Target, methylmalonyl-CoA mutase: MERKRKLRVLVAKPGLDGHDRGARVIARGLRDAGFEVIYTGVHQTPEQIVNAAIQEDVDLVGLSCLSGAHLHLFSEVVRQLRAGGAGDITVIGGGIIPEEDIPRLKKAGIKHVFLPGTPIVEIVDWTLKNVRPDSRSGSPGKKAG

Starting antibody Fv, numbered sequentially along each chain: VH: QVQLVQSGAEVKKPGSSVKVSCKASGGTIYDSYISWVRQAPGQGLEWMGWIYQYRGYINYAQKFQGRVIITADESSNTAYMELNSLKSEDTAVYYCAKGATRRRSGRRPSPFDPFEIWGQGTMVTVSS VL: DIVLTQTPLSLPVSLGDQASISCRSSQSLVFYNGDNLLHWYLQKPGQSPKLLIYKASNRYSGVPDRFSGSGSGTDFTLKISRVEAEDLGVYFCSQKYSYTATTFGAGTKLELK

Predicted structure:
Amino acid sequence: MERKRKLRVLVAKPGLDGHDRGARVIARGLRDAGFEVIYTGVHQTPEQIVNAAIQEDVDLVGLSCLSGAHLHLFSEVVRQLRAGGAGDITVIGGGIIPEEDIPRLKKAGIKHVFLPGTPIVEIVDWTLKNVRPDSRSGSPGKKAG
Amino acid sequence: QVQLVQSGAEVKKPGSSVKVSCKASGGTIYDSYISWVRQAPGQGLEWMGWIYQYRGYINYAQKFQGRVIITADESSNTAYMELNSLKSEDTAVYYCAKGATRRRSGRRPSPFDPFEIWGQGTMVTVSS
Amino acid sequence: DIVLTQTPLSLPVSLGDQASISCRSSQSLVFYNGDNLLHWYLQKPGQSPKLLIYKASNRYSGVPDRFSGSGSGTDFTLKISRVEAEDLGVYFCSQKYSYTATTFGAGTKLELK
């Protein structure tokens, strides 16, 4: 059966950042928009986030950081996804991210950064346009790579 | 139900290569994690690597990096393991294995799944 | 790599005995979601390994309830409440916490006295 599969999204807060209110609002908004959302909570190591993303077979990882450690923590998630053979999973950033850091995050492999106050509908629209669903079992047998 | 059937036993000389096949029936290998595990006579099990053809992912155990090549062919529903530069200590039974426990709930295969299904094994003997 | 140490390496029993096999991991196998990624396999003579217990304590389909698994973190145990002839063989623990470096214990041979 061809299934129009809901995109699966992991929402995570790496490191020692305990500010989870915004991430929970985003997770709820994405669920309301029809995505399957896994929220890992706060204080996740990059390894825990990567393991969850692979185990849950997500299409997108959304990282939120308000503590200022985003350059290292977001980059490490991307690096570990690639090292584990899951480099096709899209990673985006959010939270309080200085605009001057965005080019460095993109060079590290973060596909997009949403600034505070971005409407949920904009995040949903970007995701639908830019994130490819997993081609497993519902696709015509081609490698996704 | 899925079955994995492997190619027959082989006798090889040191320095040569071997390529073992693992054909699936009752299911597809394309969207499964297929692992290779070997067992030397009287010894334990040693993981060699896996392939996930659906996304093009391949991982090799560090010990075999540079000597092992794992591939898969969707059209024949067959995975392959090639081990090069054979030595006498490569004498072992080579198994292919896969997990399948997540599909019943609509969950996708995961490389964290236990090995539910094993091939019958292929004895490779390396002697001069 | 994660080292799994099984004890004992050989376990002589009489039919009907209780058997207990230990697997100790060099590091915690607790996954992000609380699962313990430690699995048990039985390999009977001349056969491929077969899955018995997954995630430390869950019996795989078709496995008799005389088999039980327990433990968490680094210390795990497989128990057989009443050994039957069909239970003889080599038992392996395996970790999938590191899916890019899967490892096995050395095995425990369950054999008749």

All structures and binding effects described here are predicted by computer, and none is measured in a laboratory.

## H:Y54R/H:R108K

What happens when H:Y54R in CDR-H2 is paired with H:R108K in CDR-H3? (H: and L: mark the antibody's heavy and light chains; unprefixed residues are the target's.)

Prediction: The mutant ranks higher and becomes the baseline. H:Y54 only grazes the target, whereas the arginine rests against R136, albeit near the positive charges of R5 and R136. H:K108 stays against R8 but gives up the arginine's contact with R5 and salt bridge to D57. The pose shifts, and these contacts do not readily explain the gain.

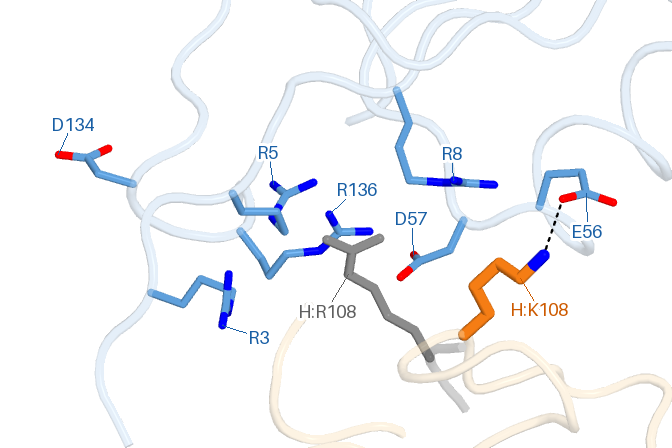
H:R108K near R5, R8 and D57, with the old side chain in gray, the new one in orange and target residues in blue. Dashes in these pictures mark polar contacts in a single prediction; the discussion ignores those that don't recur across predictions.

## H:R107I

How does the hydrophobic replacement H:R107I fare in CDR-H3?

Prediction: The ranking is about the same, and the baseline stays. Neither side chain makes steady contact with the target here, which probably explains the indifference.

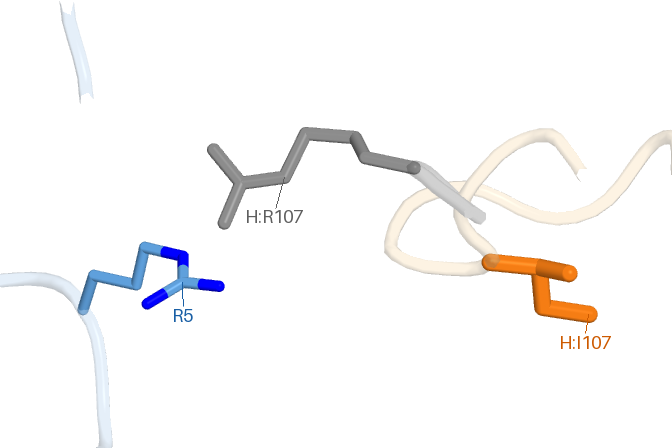
H:R107I, shown with target R5.

## L:Y32N

What does L:Y32N do in CDR-L1?

Prediction: The effect is strongly negative, so the mutant is dropped. L:Y32 lies along a target helix, against Q48, N51, A52 and Q55. With asparagine, no reliable binding pose emerges, suggesting that this short side chain cannot cover the same surface.

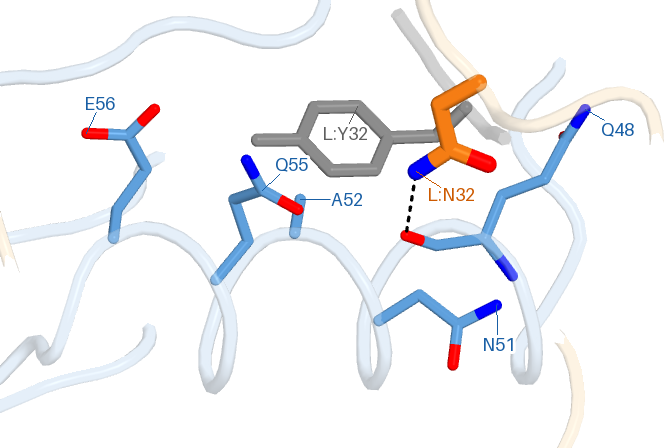
L:Y32N with Q48, N51, A52 and Q55.

## H:R54L/L:Y32S

And what of leucine in CDR-H2 with serine in CDR-L1, H:R54L/L:Y32S?

Prediction: This is a far poorer predicted binder and is set aside. It removes both the arginine beside R136 and the ring on the helix, and its placement on the target is uncertain. Losing the tyrosine may be enough, but the two effects cannot be separated.

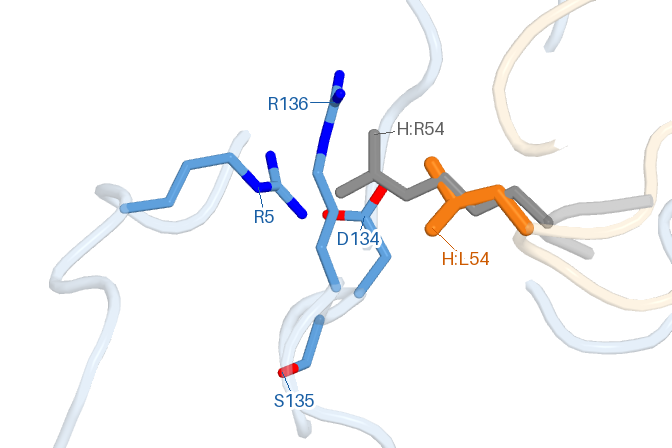
H:R54L with R5, D134, S135 and R136.

## H:R55A/H:R107I

What follows when H:R55A/H:R107I replaces an arginine in both CDR-H2 and CDR-H3?

Prediction: The modelled interaction gets much weaker, and both arginines stay. H:R55 forms salt bridges with D57 and D88 and a hydrogen bond to the V58 backbone. Alanine merely brushes K143, the pose moves, and H:Y57 stops packing against D88. Since H:R107I alone is neutral, the likely cause is taking a positive charge out of this acidic patch.

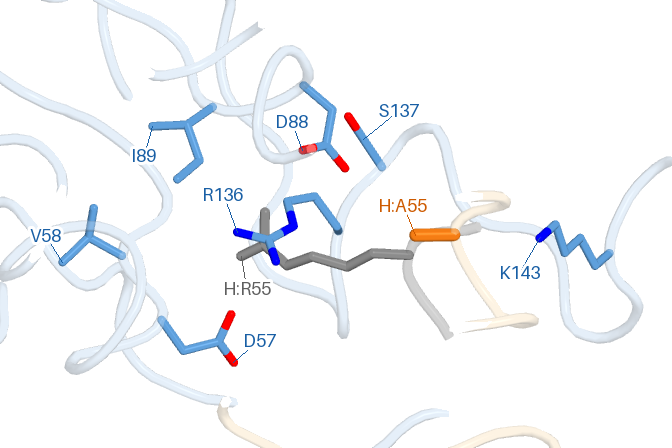
H:R55A with D57, V58, D88 and K143.

## H:A100P/H:K108P

How does CDR-H3 respond to two prolines, H:A100P/H:K108P?

Prediction: The mutant outperforms the baseline in silico and takes its place. Position H:100 has no steady target contact before or after. H:P108 keeps the lysine's contact with R8 without the like charge, and adds packing against E56 and D57. H:Y52 gains a hydrogen bond to D57, though the light chain loses some packing. Less repulsion and a stiffer loop could both help, but neither proline is tested alone.

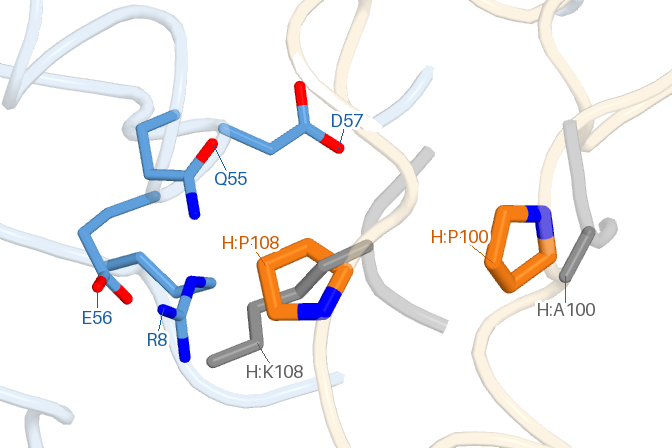
H:A100P/H:K108P with R8, Q55, E56 and D57.

## L:Y32L

What is the effect of an aliphatic side chain in CDR-L1, L:Y32L?

Prediction: The mutant ranks far lower and is not kept. The tyrosine's packing from Q48 to Q55 gives way to a complex with no dependable pose. Hydrophobicity alone seems insufficient, perhaps because leucine lacks the ring's reach.

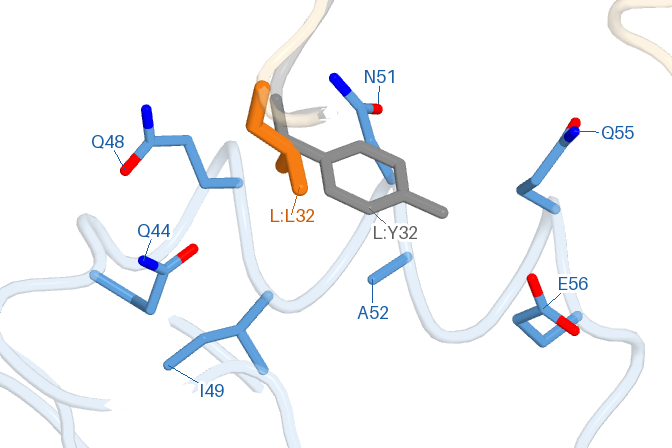
L:Y32L laid onto the earlier design's pose, with Q48, N51, A52 and Q55.

## H:R107E/H:F112H

Where does H:R107E/H:F112H, both in CDR-H3, leave the design?

Prediction: It underperforms badly in silico, so the baseline holds. In this baseline H:R107 forms a salt bridge with E56, which glutamate cannot. H:F112 packs against N51, I54 and Q55; histidine adds a hydrogen bond to the N51 backbone but loses I54. The pose shifts, taking L:Y32 off Q48 and N51. The charge reversal, the more polar ring or both may be responsible.

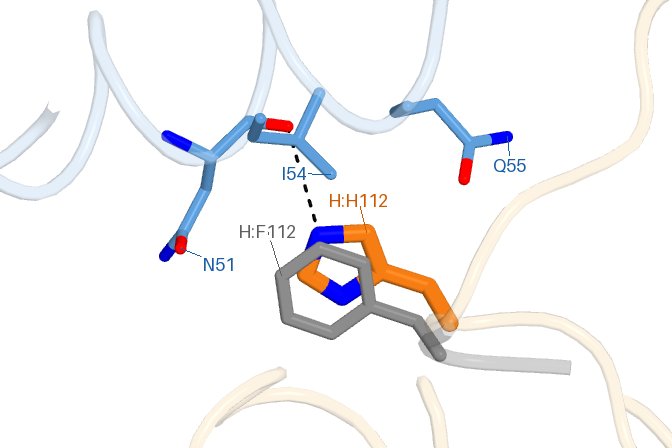
H:F112H with N51, I54 and Q55.

## H:Y57R

What comes of exchanging tyrosine for arginine in CDR-H2, H:Y57R?

Prediction: The effect is positive, and this becomes the baseline. Arginine preserves the tyrosine's packing against G85, A86 and D88 while turning its hydrogen bond with D88 into a salt bridge. A long, positive side chain appears to suit this acidic loop. The pose also adjusts, with H:R55 packing against D88 and the H:R54 backbone hydrogen bonding to S135.

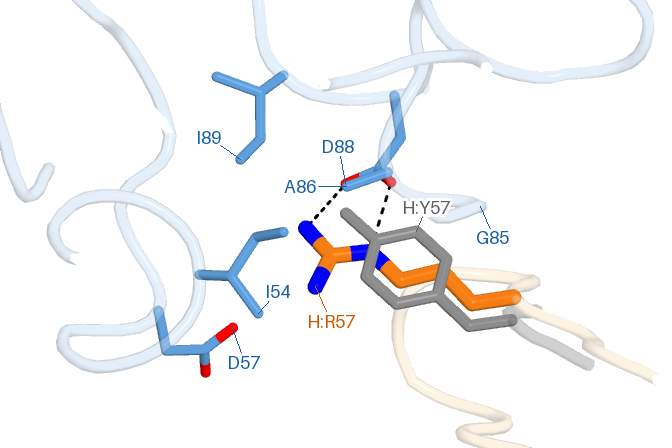
H:Y57R with G85, A86 and D88.

## L:F31T

How does L:F31T affect CDR-L1?

Prediction: The modelled interaction gets weaker, so phenylalanine stays. Its ring rests on N51 and Q55, which threonine hardly reaches. The hydrogen bond from H:S110 to Q55 and the salt bridge from H:R54 to D57 also go. New polar contacts with E56 apparently do not compensate.

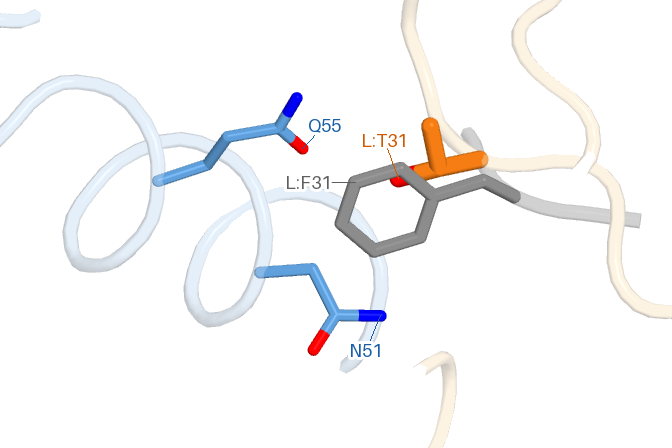
L:F31T with N51 and Q55.

## L:F31L/L:Y97R

What if leucine in CDR-L1 accompanies arginine in CDR-L3, as L:F31L/L:Y97R?

Prediction: The net effect is neutral, and neither replacement is adopted. In a shifted pose, leucine holds N51 but loses Q55, while arginine converts the tyrosine's hydrogen bond with E47 into a salt bridge. A loss and a gain may cancel, or both may matter little.

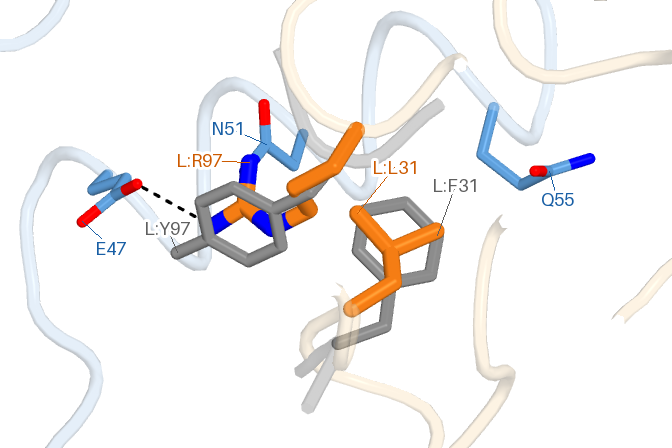
L:F31L/L:Y97R with E47, N51 and Q55.

## H:Y30F/L:Y32L

How does L:Y32L behave alongside a CDR-H1 replacement, in H:Y30F/L:Y32L?

Prediction: The mutant is a much poorer predicted binder and is discarded. Without its hydroxyl, H:F30 loses the tyrosine's hydrogen bond and packing with R136. L:L32 retains only Q48 from the tyrosine's stretch of helix. Leucine there is already costly alone, so the share due to H:Y30F is unclear.

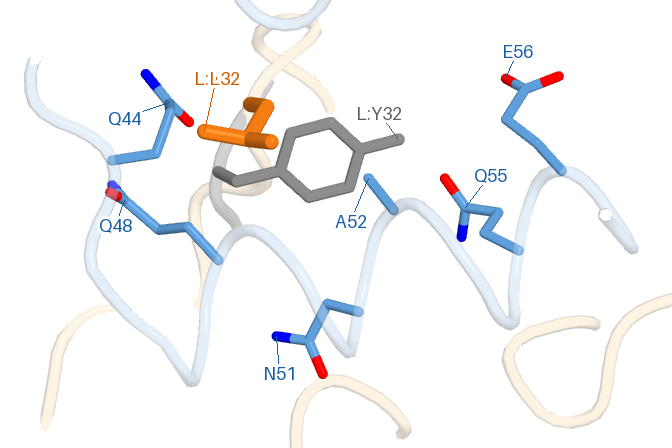
L:Y32L with Q48, N51, A52 and Q55.

## L:T100L

What does the larger side chain of L:T100L do in CDR-L3?

Prediction: The modelled interaction is essentially unchanged, and threonine stays. Both residues pack against G84, so the extra bulk seems to find nothing more to hold.

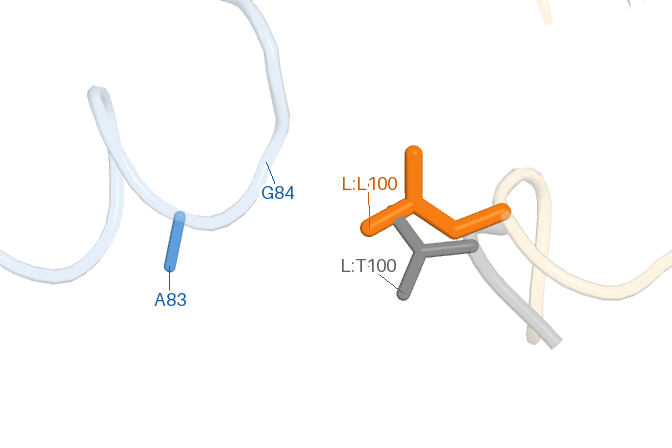
L:T100L with A83 and G84.

## L:Y32R/L:Y97R

What happens when L:Y32R/L:Y97R puts arginine in both CDR-L1 and CDR-L3?

Prediction: The mutant ranks level with the baseline, which is retained. L:R32 gives up Q48 and N51 but packs against A52, hydrogen bonds to Q55 and forms a salt bridge with E56. L:R97 again pairs with E47, while H:S110 loses its bond to Q55. Arginine's length and charge may substitute for the ring where shorter residues cannot, though help from L:R97 remains possible.

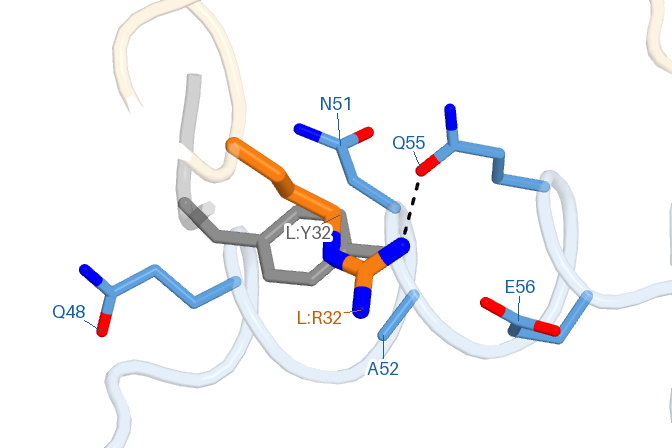
L:Y32R with Q48, N51, A52, Q55 and E56.

## L:F31I/L:Y97T

How do the beta-branched residues of L:F31I/L:Y97T fare?

Prediction: The effect is sharply negative, and neither is carried forward. Isoleucine loses N51 and only skims Q55. L:T97 makes a backbone hydrogen bond to N51, but the tyrosine's bond to E47 is gone. As with L:F31T, the H:S110 bond to Q55 and the H:R54 salt bridge to D57 disappear. Branched residues may fit L:31 poorly, with the loss of E47 possibly adding to the cost.

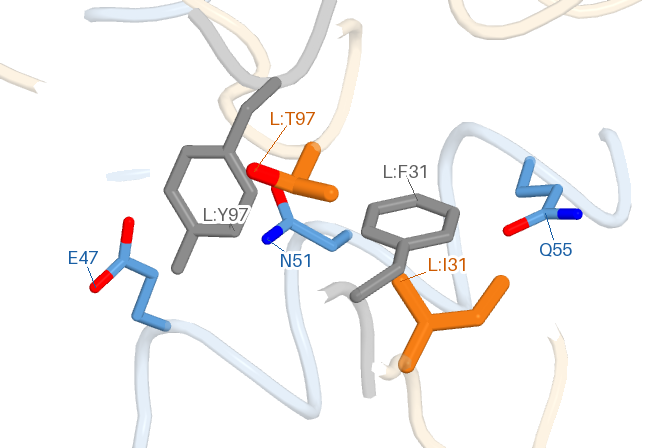
L:F31I/L:Y97T with E47, N51 and Q55.

## H:R54T/H:F112S

What results from small polar residues in CDR-H2 and CDR-H3, H:R54T/H:F112S?

Prediction: The mutant ranks far below the baseline and is not adopted. By now H:R54 forms a salt bridge with D57, packs against D134 and hydrogen bonds to P133 and S135; threonine makes only glancing contact with D134. H:S112 hydrogen bonds to Q55 but lacks the ring's packing on N51 and I54. The pose shifts, and H:R55 and H:R57 stop packing against D88. Either replacement could account for the drop.

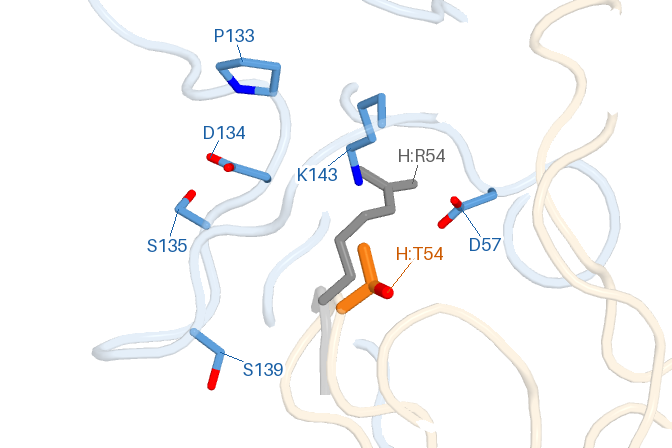
H:R54T with D57, P133, D134 and S135.

## What the target wants

The best design carries H:Y54R/H:Y57R/H:A100P/H:R108P relative to the start. It is a far better predicted binder, with a confidently modelled interface.

Final sequence: VH: QVQLVQSGAEVKKPGSSVKVSCKASGGTIYDSYISWVRQAPGQGLEWMGWIYQRRGRINYAQKFQGRVIITADESSNTAYMELNSLKSEDTAVYYCAKGPTRRRSGRPPSPFDPFEIWGQGTMVTVSS VL: DIVLTQTPLSLPVSLGDQASISCRSSQSLVFYNGDNLLHWYLQKPGQSPKLLIYKASNRYSGVPDRFSGSGSGTDFTLKISRVEAEDLGVYFCSQKYSYTATTFGAGTKLELK

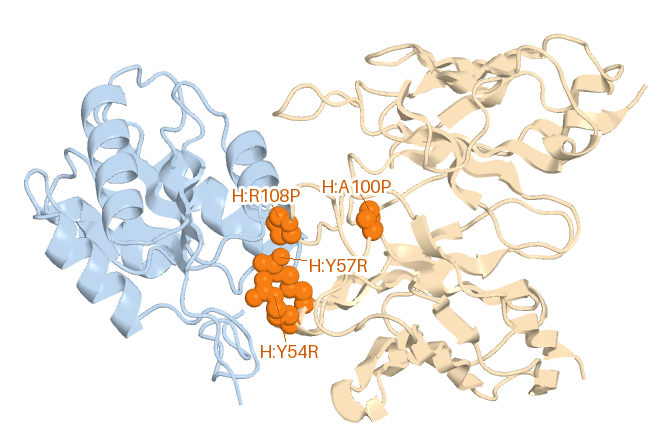
The final complex, with the target in pale blue, the binder in pale orange and side chains that differ from the start as orange spheres.

The predictions favor long, positive side chains in CDR-H2, facing the target's acidic loops. H:R54 pairs with D57, H:R55 with D57, D59 and D88, and H:R57 with D88. Of these, only the arginine at H:57 is tested in isolation. Nearby, H:Y52 hydrogen bonds to D57, while H:Y30 and the framework residue H:E74 engage R136.

Along the helix from Q48 to Q55, they favor broad aromatic packing from L:F31, L:Y32 and H:F112, supported by H:S110, H:P111 and L:Y99. At L:97, tyrosine or arginine can reach E47. Arginine at L:32 and leucine at L:31 are each tolerated alongside L:R97, without a net gain. In CDR-H3, the prolines at H:100 and H:108 are favored as a pair, while L:100 accepts threonine or leucine.

The predictions argue against asparagine or leucine at L:32 and threonine at L:31. On the less direct evidence of paired replacements, they also discourage shortening the CDR-H2 arginines, making H:112 polar, and putting serine at L:32 or isoleucine at L:31.